# Fitting a helical minibinder to a cupin surface

How does a bundle of helices hold on to a surface that is part oily strand, part polar loop? Nonpolar side chains gain from being covered, but only by a partner of suitable shape, while polar groups must be compensated for any water they give up. That is the problem posed by this target, a cupin type-2 domain-containing protein.

The target sequence: MSTIIRKNFDAPEETRPFEQGKGKLDLVDLDSGPVGRAVFEPGWQWSLHVKPIAGTDSCQAPHMGYCLSGRLAVRMDDGEQEEFGPGDLMVVPPGHDAWVVGDEACVMLDWQGVADYAKR

The starting binder, 80 residues long: SKMERILRAPMNQMSPEELQSLAEKLMVTIDWAEDEGIKGAKELRKEFQAFLAGADFEKPEDQEEFHKKFMRFLRLLRNQ

Predicted structure:
């Protein structure tokens, strides 16, 4: 029988800023791992603002997420590319780059792959 | 629907333990959605909590019920 747990992304257990002030990842922790809400500011790109932290050639985190606002482009290492906007479910395997499209911040929920994302 | 297919594929590859983990993460996300004023989130939270209390993710029927409730949550978010 599961114990009731309530958490809120406005009171996160951990916040991980991206480089150059281009956003943050807010985490709430569960016994089974964290859930994240990411804010990607305009001009954010994984290869510019997370890569210095991660140290890998591309993002190796799998994502199962949902776009709440803004727009995000994702390009896989093999060249496949997709763009996500509000209301879109994002399921992305390891091996990609990503960047904010347009002049508005992109806000994403993420249920997978956030445990080590942007972790210094 | 396209979203339904996109969600089902990764869920079909998850172990019962991974599905249990995802369900707990979804519960917290539904709580957040209720606090944000997403209509229908309160009712879904009640139903989802009751489902999880008896769920066994070794059973295909409980895996299918979880998928349906996850889809219902995503549709609530989209209608905002």
């Amino acid at each position: 029988m599961s114990t009731i747990i309530r958490k809120n992304f406005d009171a996160p257990e951990e916040t991980r800023p991206f480089e150059q002030g281009k956003g943050k990842l807010d985490l709430v922790d569960l016994d089974s791992g964290p859930v994240g809400r990411a804010v990607f500011e305009p001009g954010w790109q994984w290869s510019l603002h997370v890569k210095p932290i991660a140290g890998t050639d591309s993002c190796q985190a799998p994502h199962m997420g949902y776009c709440l606002s803004g727009r995000l482009a994702v390009r896989m290492d093999d060249g496949e590319q997709e763009e996500f906007g509000p209301g879109d479910l994002m399921v992305v395997p390891p091996g990609h780059d990503a960047w904010v499209v347009g002049d508005e911040a992109c806000v994403m929920l993420d249920w997978q792959g956030v445990a080590d994302y942007a972790k210094r | 629907s396209k979203m339904e297919r996109i969600l089902r594929a990764p869920m079909n590859q998850m172990s019962p333990e991974e599905l249990q983990s995802l369900a707990e993460k979804l519960m917290v996300t539904i709580d957040w959605a209720e606090d944000e004023g997403i209509k229908g989130a309160k009712e879904l939270r009640k139903e989802f909590q009751a489902f999880l209390a008896g769920a066994d993710f070794e059973k295909p029927e409980d895996q299918e019920e979880f998928h349906k409730k996850f889809m219902r949550f995503l549709r609530l978010l989209r209608n905002q």

Every structure and binding effect here comes from a prediction model, and none has been measured. Each mutant is made from the current lead and compared with it, beginning with the starting design. Substitutions always refer to the binder.

## Helix 2 and the target's loops

Introducing Lys25Gln into the binder sharply decreases its predicted affinity. Lys25, on helix 2, lies against the target's Leu30, Gly33, Val35 and Trp111 and hydrogen bonds to the Trp111 backbone. With glutamine, the model cannot place the binder reliably. Lysine probably suits this spot because it offers both a long nonpolar stem and a charged hydrogen bond donor, whereas glutamine is shorter and neutral.

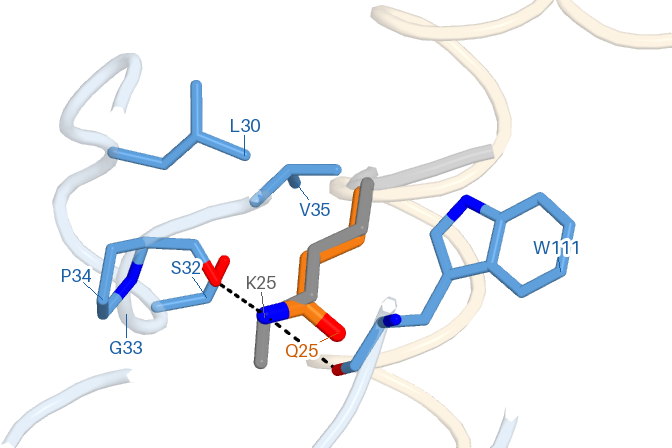
Lys25Gln near the target's Leu30, Gly33, Val35 and Trp111, with the old side chain in gray, the new one in orange and target residues in blue. Here and below, any dashes link polar atoms that lie close in one sampled model; the text goes by what most predictions agree on, which may be fewer bonds.

Under Glu34Arg, predicted binding is essentially unaffected. Glu34, further along helix 2, only grazes the target's Arg6. Arginine puts a like charge beside that residue, and the binder's Asp35 loses its hydrogen bond to the target's Asn8. Water may screen the repulsion at this edge. The lead keeps Glu34.

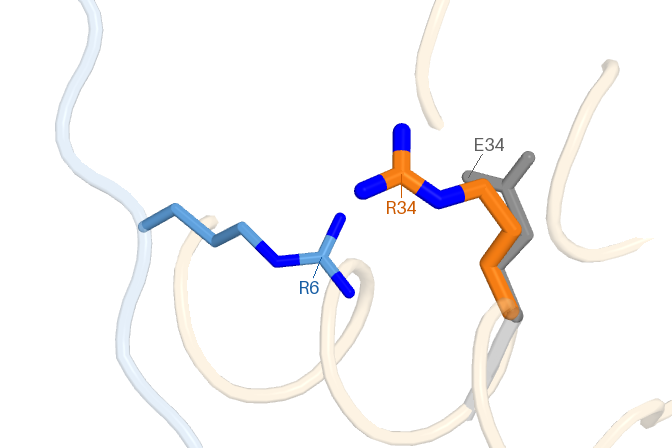
Glu34Arg beside the target's Arg6.

With Val28Lys in place, the binder is predicted to hold the target far more loosely. Val28 on helix 2 rests against the target's Leu30, and the mutant has no dependable docking arrangement. A long, charged side chain is presumably a poor replacement in a compact nonpolar contact.

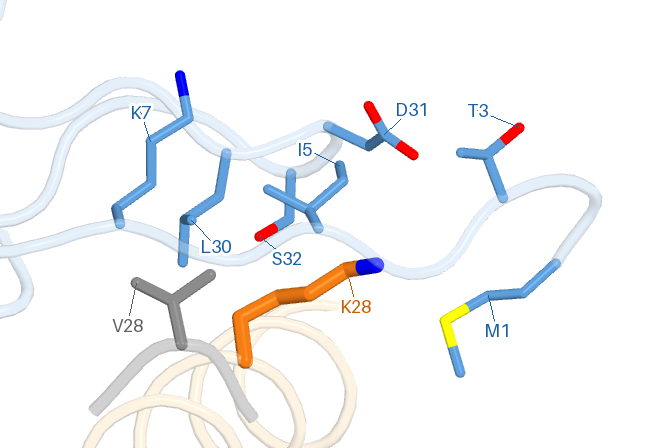
Val28Lys with the target's Ile5, Lys7, Leu30 and Ser32.

## The strand face and its borders

The Pro10Leu/Phe70Arg/Leu77Tyr mutant is predicted to be a much weaker binder than the current lead. In the lead, Pro10 on helix 1 covers the target's Met64 and Val91. On helix 4, Phe70 meets the target's Met64 and Trp111, and Leu77 meets its Tyr66. The mutant's placement is too uncertain to yield new contacts. Burying arginine could be costly, as could the added bulk at the other positions, but the effects cannot be separated.

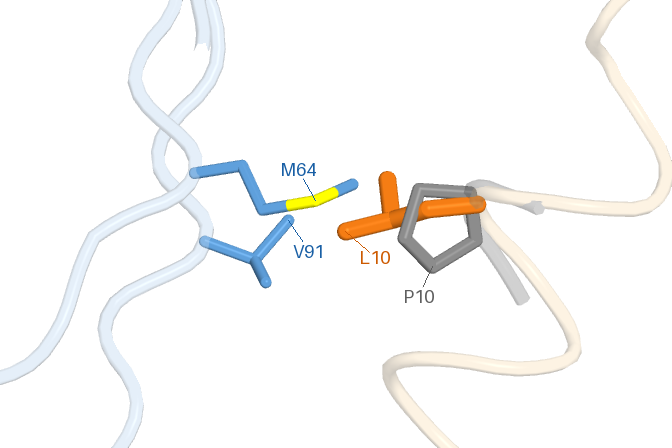
Pro10Leu near the target's Met64 and Val91, with the mutant overlaid on the earlier design's pose.

With Ser21Ala, engagement with the target likely intensifies. Ser21 on helix 2 hydrogen bonds to the target's Ser32, including its backbone, while alanine merely brushes that loop residue. Exposed hydrogen bonds often earn little because water makes equally good ones, and alanine favors a helix more than serine does, which may explain the gain. This mutant becomes the current lead.

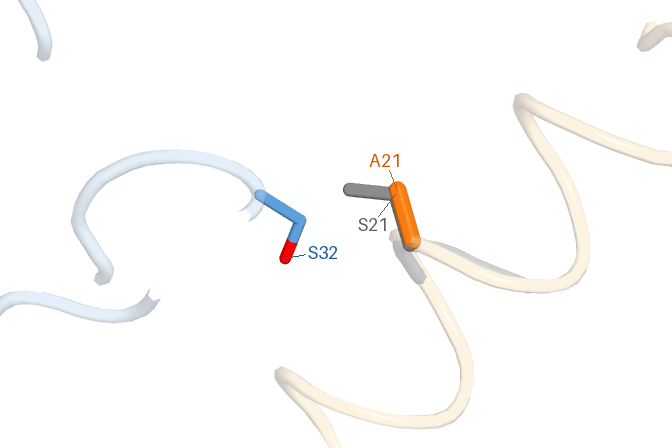
Ser21Ala next to the target's Ser32.

When it comes to Leu7Phe, predicted binding gets much worse. Leu7 on helix 1 sits against Leu89 on a target strand, and with phenylalanine the model finds no convincing complex. Both side chains are nonpolar, so the likely trouble is shape: a broad, rigid ring may not fit where a branched leucine does.

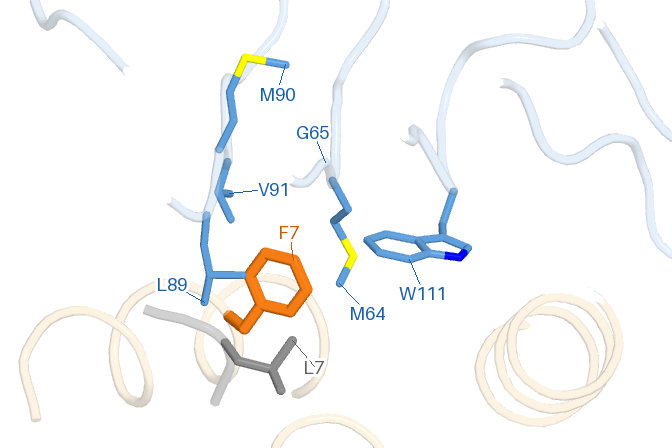
Leu7Phe among the target's Met64, Leu89, Val91 and Trp111.

Introducing Lys25Glu/Asp31Glu/Leu74Val greatly lowers predicted affinity. The lead's Lys25 has its nonpolar contacts and its bond to the target's Trp111 backbone, and Asp31 lies against the target's Arg6. Leu74 on helix 4 touches the target's Tyr66, Leu89 and Trp111. No trustworthy pose emerges for the mutant. Losing the lysine could be enough, given the glutamine result, but the shorter valine might also leave a gap, and no single substitution can take the blame.

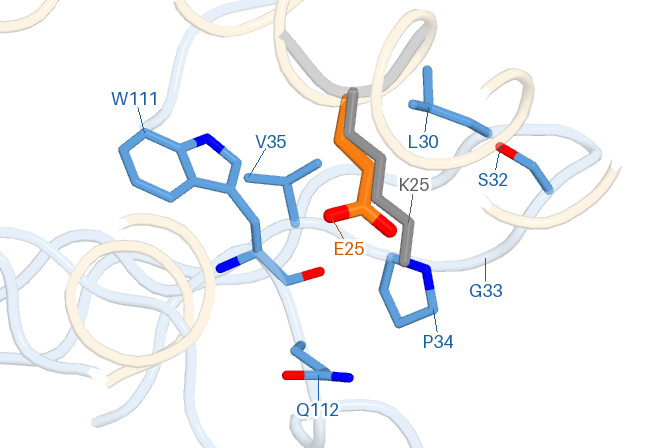
Lys25Glu near the target's Leu30, Gly33, Val35 and Trp111, with the mutant superimposed on the earlier design's pose.

Under Leu77Arg, modelled binding is far worse. Leucine here lets helix 4 lean on the ring of the target's Tyr66, while the arginine mutant cannot be docked with any certainty. Arginine can pair well with aromatic rings, but this spot seems to prefer a compact nonpolar group. That would also fit the earlier mutant containing Leu77Tyr.

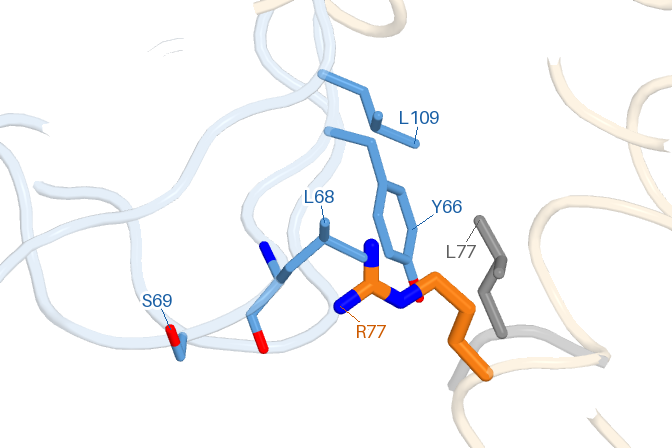
Leu77Arg by the target's Tyr66, Leu68 and Leu109, with the mutant laid over the earlier design's pose.

With Pro10Ala/Asp35Tyr/Arg45Tyr in place, the binder is expected to bind more tightly. Ala10 keeps proline's contact with the target's Val91 but not with Met64. Tyr35 trades a salt bridge to the target's Arg6 and a hydrogen bond to its Asn8 for a glancing touch on each. On helix 3, Tyr45 makes no lasting target contact, but it removes a positive charge near that same arginine.

Elsewhere, the binder's Asp31 and Glu34 lose contact with the target's Arg6, and its Gln49 leaves the target's Ile4. Relief of charge repulsion or a more regular helix 1 might outweigh these losses, though neither is tested alone. All three substitutions pass into the current lead.

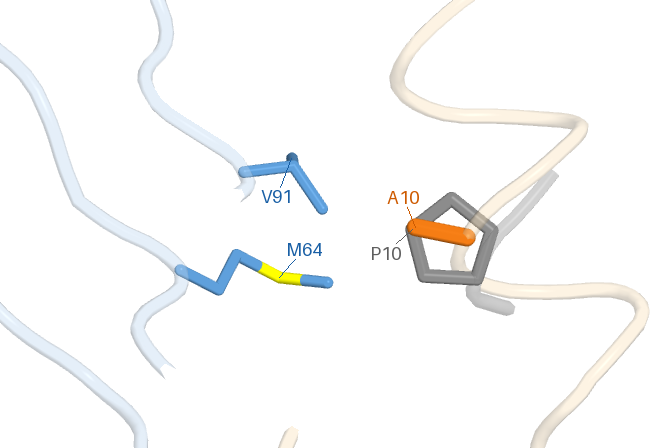
Pro10Ala beside the target's Met64 and Val91.

## Around the target's Met64, Leu89 and Ser32

The Leu22Glu mutant is predicted to be neither stronger nor weaker than the current lead. Leu22 on helix 2 touches the target's Met64 and Trp111, and glutamate retains only Met64. Meanwhile, the binder's Met14, Glu24 and Val28 settle against the target's Met64, Ser32 and Lys7, respectively. These gains may offset the loss, and the carboxylate may still reach water. Leucine stays.

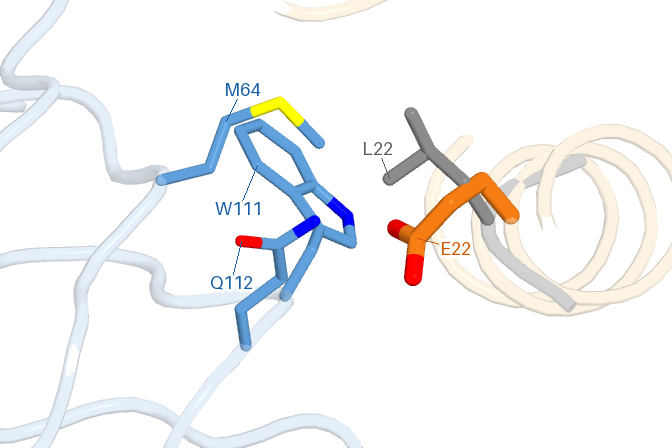
Leu22Glu with the target's Met64, Trp111 and Gln112.

With Leu22Met, engagement likely remains steady. Methionine, flexible and similar to leucine in size, preserves the contacts with the target's Met64 and Trp111. The binder's Tyr35 also settles against the target's Asn8, and the backbone of its Leu74 hydrogen bonds to the target's Tyr66. These additions bring no clear predicted benefit, so the lead is unchanged.

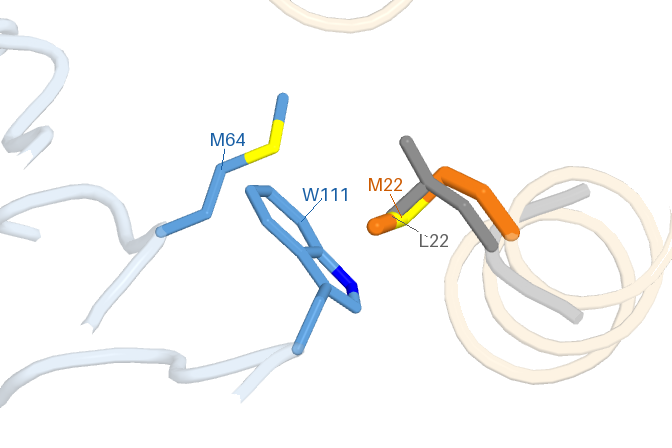
Leu22Met against the target's Met64 and Trp111.

As for Met3Trp, predicted binding gets worse. Met3 on helix 1 touches the target's Leu89, while tryptophan spreads over Tyr66, Gly87 and Asp88 as well. The binder's Val28 and Asp31 gain contacts with the target's Lys7 and Arg6, but its Ile6 lifts off the target's Leu89 and its Ala10 off Val91. The large ring may be propping helix 1 away from the strands, and the mutant is set aside.

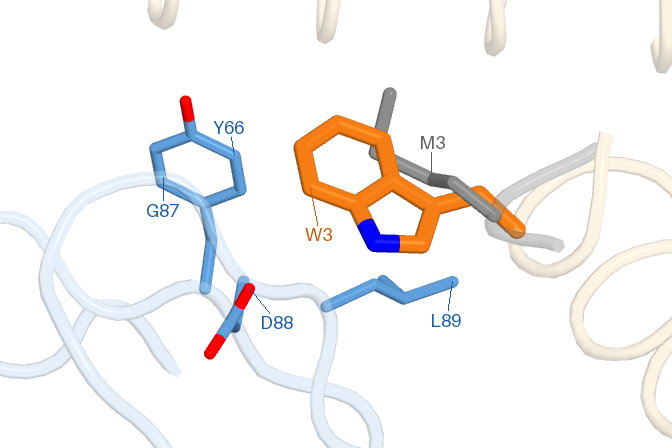
Met3Trp with the target's Tyr66, Gly87, Asp88 and Leu89.

Introducing Glu24Asp into the binder increases its predicted affinity. Glu24 on helix 2 hydrogen bonds to the target's Ser32, whereas the shorter aspartate only skims Ser32 and Leu30. The binder's Met14 now meets the target's Met64, and its Val28 meets Lys7. Those contacts also appeared with Leu22Glu without a net gain, so they are at best a partial explanation. As with Ser21Ala, a bond to this serine seems dispensable, and Asp24 joins the current lead.

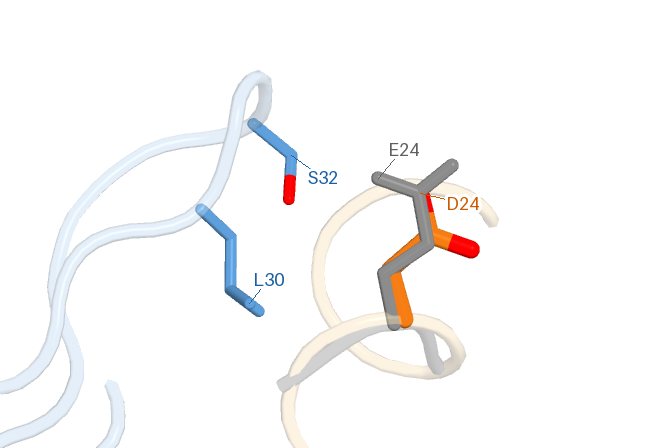
Glu24Asp near the target's Leu30 and Ser32.

Under Met3Lys, modelled binding is about the same. Lysine keeps methionine's contact with the target's Leu89 and adds a hydrogen bond to the Gly87 backbone. In exchange, the binder's Arg78 loses its own bond to that backbone, and its Leu74 leaves the target's Leu89. The trade appears even, and a slender chain seems easier to accommodate here than tryptophan. Met3 is retained.

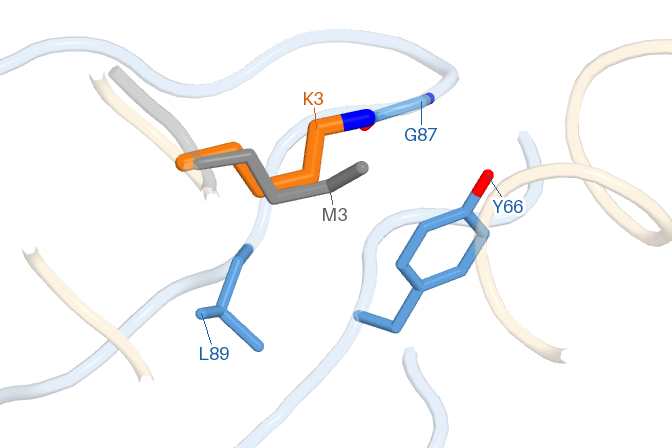
Met3Lys alongside the target's Tyr66, Gly87 and Leu89.

With Leu22Phe in place, the binder is predicted to bind more loosely. The ring touches the target's Met64 and Trp111, just as leucine does. However, the binder's Met14 and Phe70 both lose Met64, while its Ala10 gains it. Since glutamate and methionine were tolerated, the likely problem is rigid bulk crowding the neighbors. The lead keeps leucine.

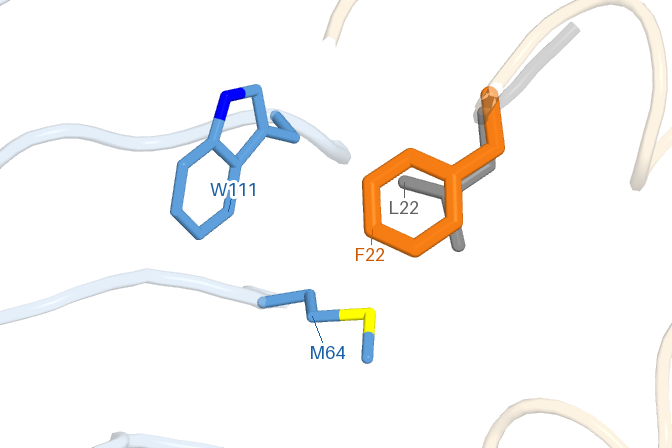
Leu22Phe next to the target's Met64 and Trp111.

## Helix 4 beside the target's Trp111

The Phe73Trp mutant is, by prediction, a far weaker binder than the current lead. Either ring makes only marginal contact with the target's Trp111, and the binder's Leu26 actually gains a contact with that residue. The contacts do not explain the drop. One possibility is that the larger ring disturbs packing among the binder's own helices.

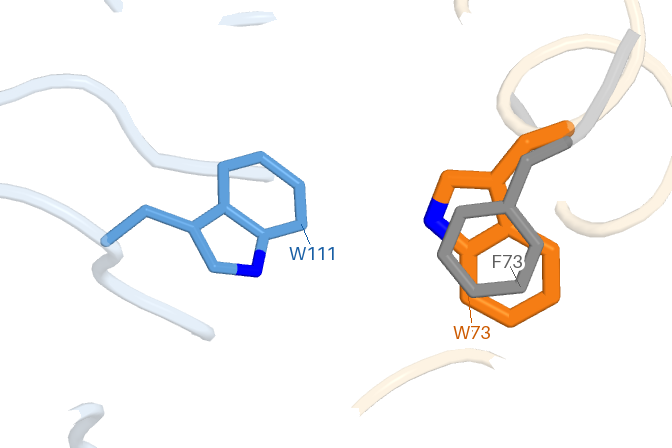
Phe73Trp near the target's Trp111.

With Phe70Glu, engagement likely fades drastically. Phe70 spans the target's Met64 and Trp111, and with glutamate the model no longer settles on a bound arrangement. A carboxylate would cover less of this nonpolar patch and be costly to strip of water. The earlier mutant containing Phe70Arg is consistent with charge of either sign being unwelcome, though it carried other changes.

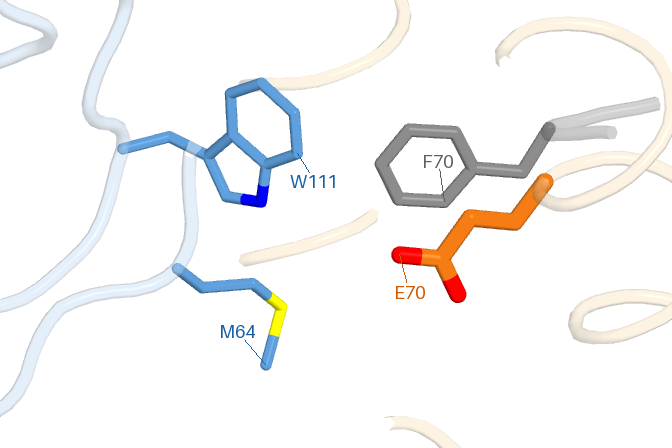
Phe70Glu with the target's Met64 and Trp111.

## The resulting complex

The best design overall carries Pro10Ala/Ser21Ala/Glu24Asp/Asp35Tyr/Arg45Tyr. It is predicted to bind far better than the starting design, and its interface is modelled with confidence.

Its sequence: SKMERILRAAMNQMSPEELQALADKLMVTIDWAEYEGIKGAKELYKEFQAFLAGADFEKPEDQEEFHKKFMRFLRLLRNQ

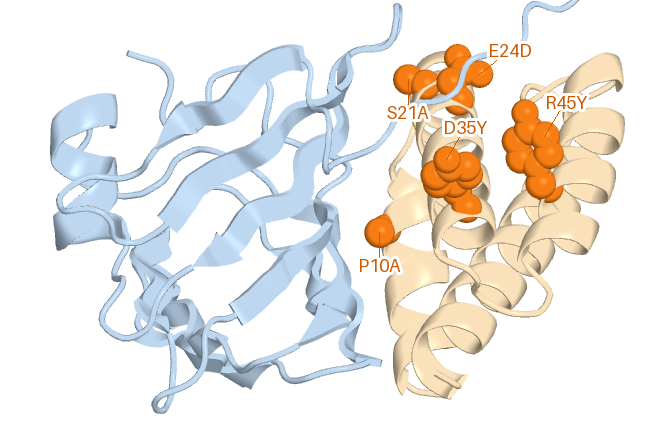
The whole final complex, with the target in pale blue, the binder in pale orange and side chains that differ from the start as orange spheres.

## What this target wants from a binder

The predictions favor closely fitted nonpolar cover over the target's Met64, Tyr66, Leu89, Val91 and Trp111. On the binder, that means leucine at positions 7 and 77 and phenylalanine at 70, supported by Ile6 and Leu74. Along the target's loops, they favor a compact valine at binder position 28 and a lysine at 25, whose stem lies on nonpolar residues while it hydrogen bonds to the target's Trp111 backbone. The binder's Thr29 and Trp32 also contact the target, though neither was varied.

The edges allow more freedom. Binder positions 3 and 22 accept flexible side chains, even charged ones. Alanine at 21 and aspartate at 24 are favored over the longer or more polar originals that bond to the target's Ser32, and Ala10, Tyr35 and Tyr45 are favored as a set. In the final model, the binder's Asp31 and Glu34 form salt bridges with the target's Arg6, although reversing the charge at 34 earlier made little difference.

The predictions argue against charged replacements at binder positions 28, 70 and 77, against giving up Lys25, and against bulkier aromatic side chains at 3, 7, 22 and 73. On this surface, they reward a good fit more than extra contacts.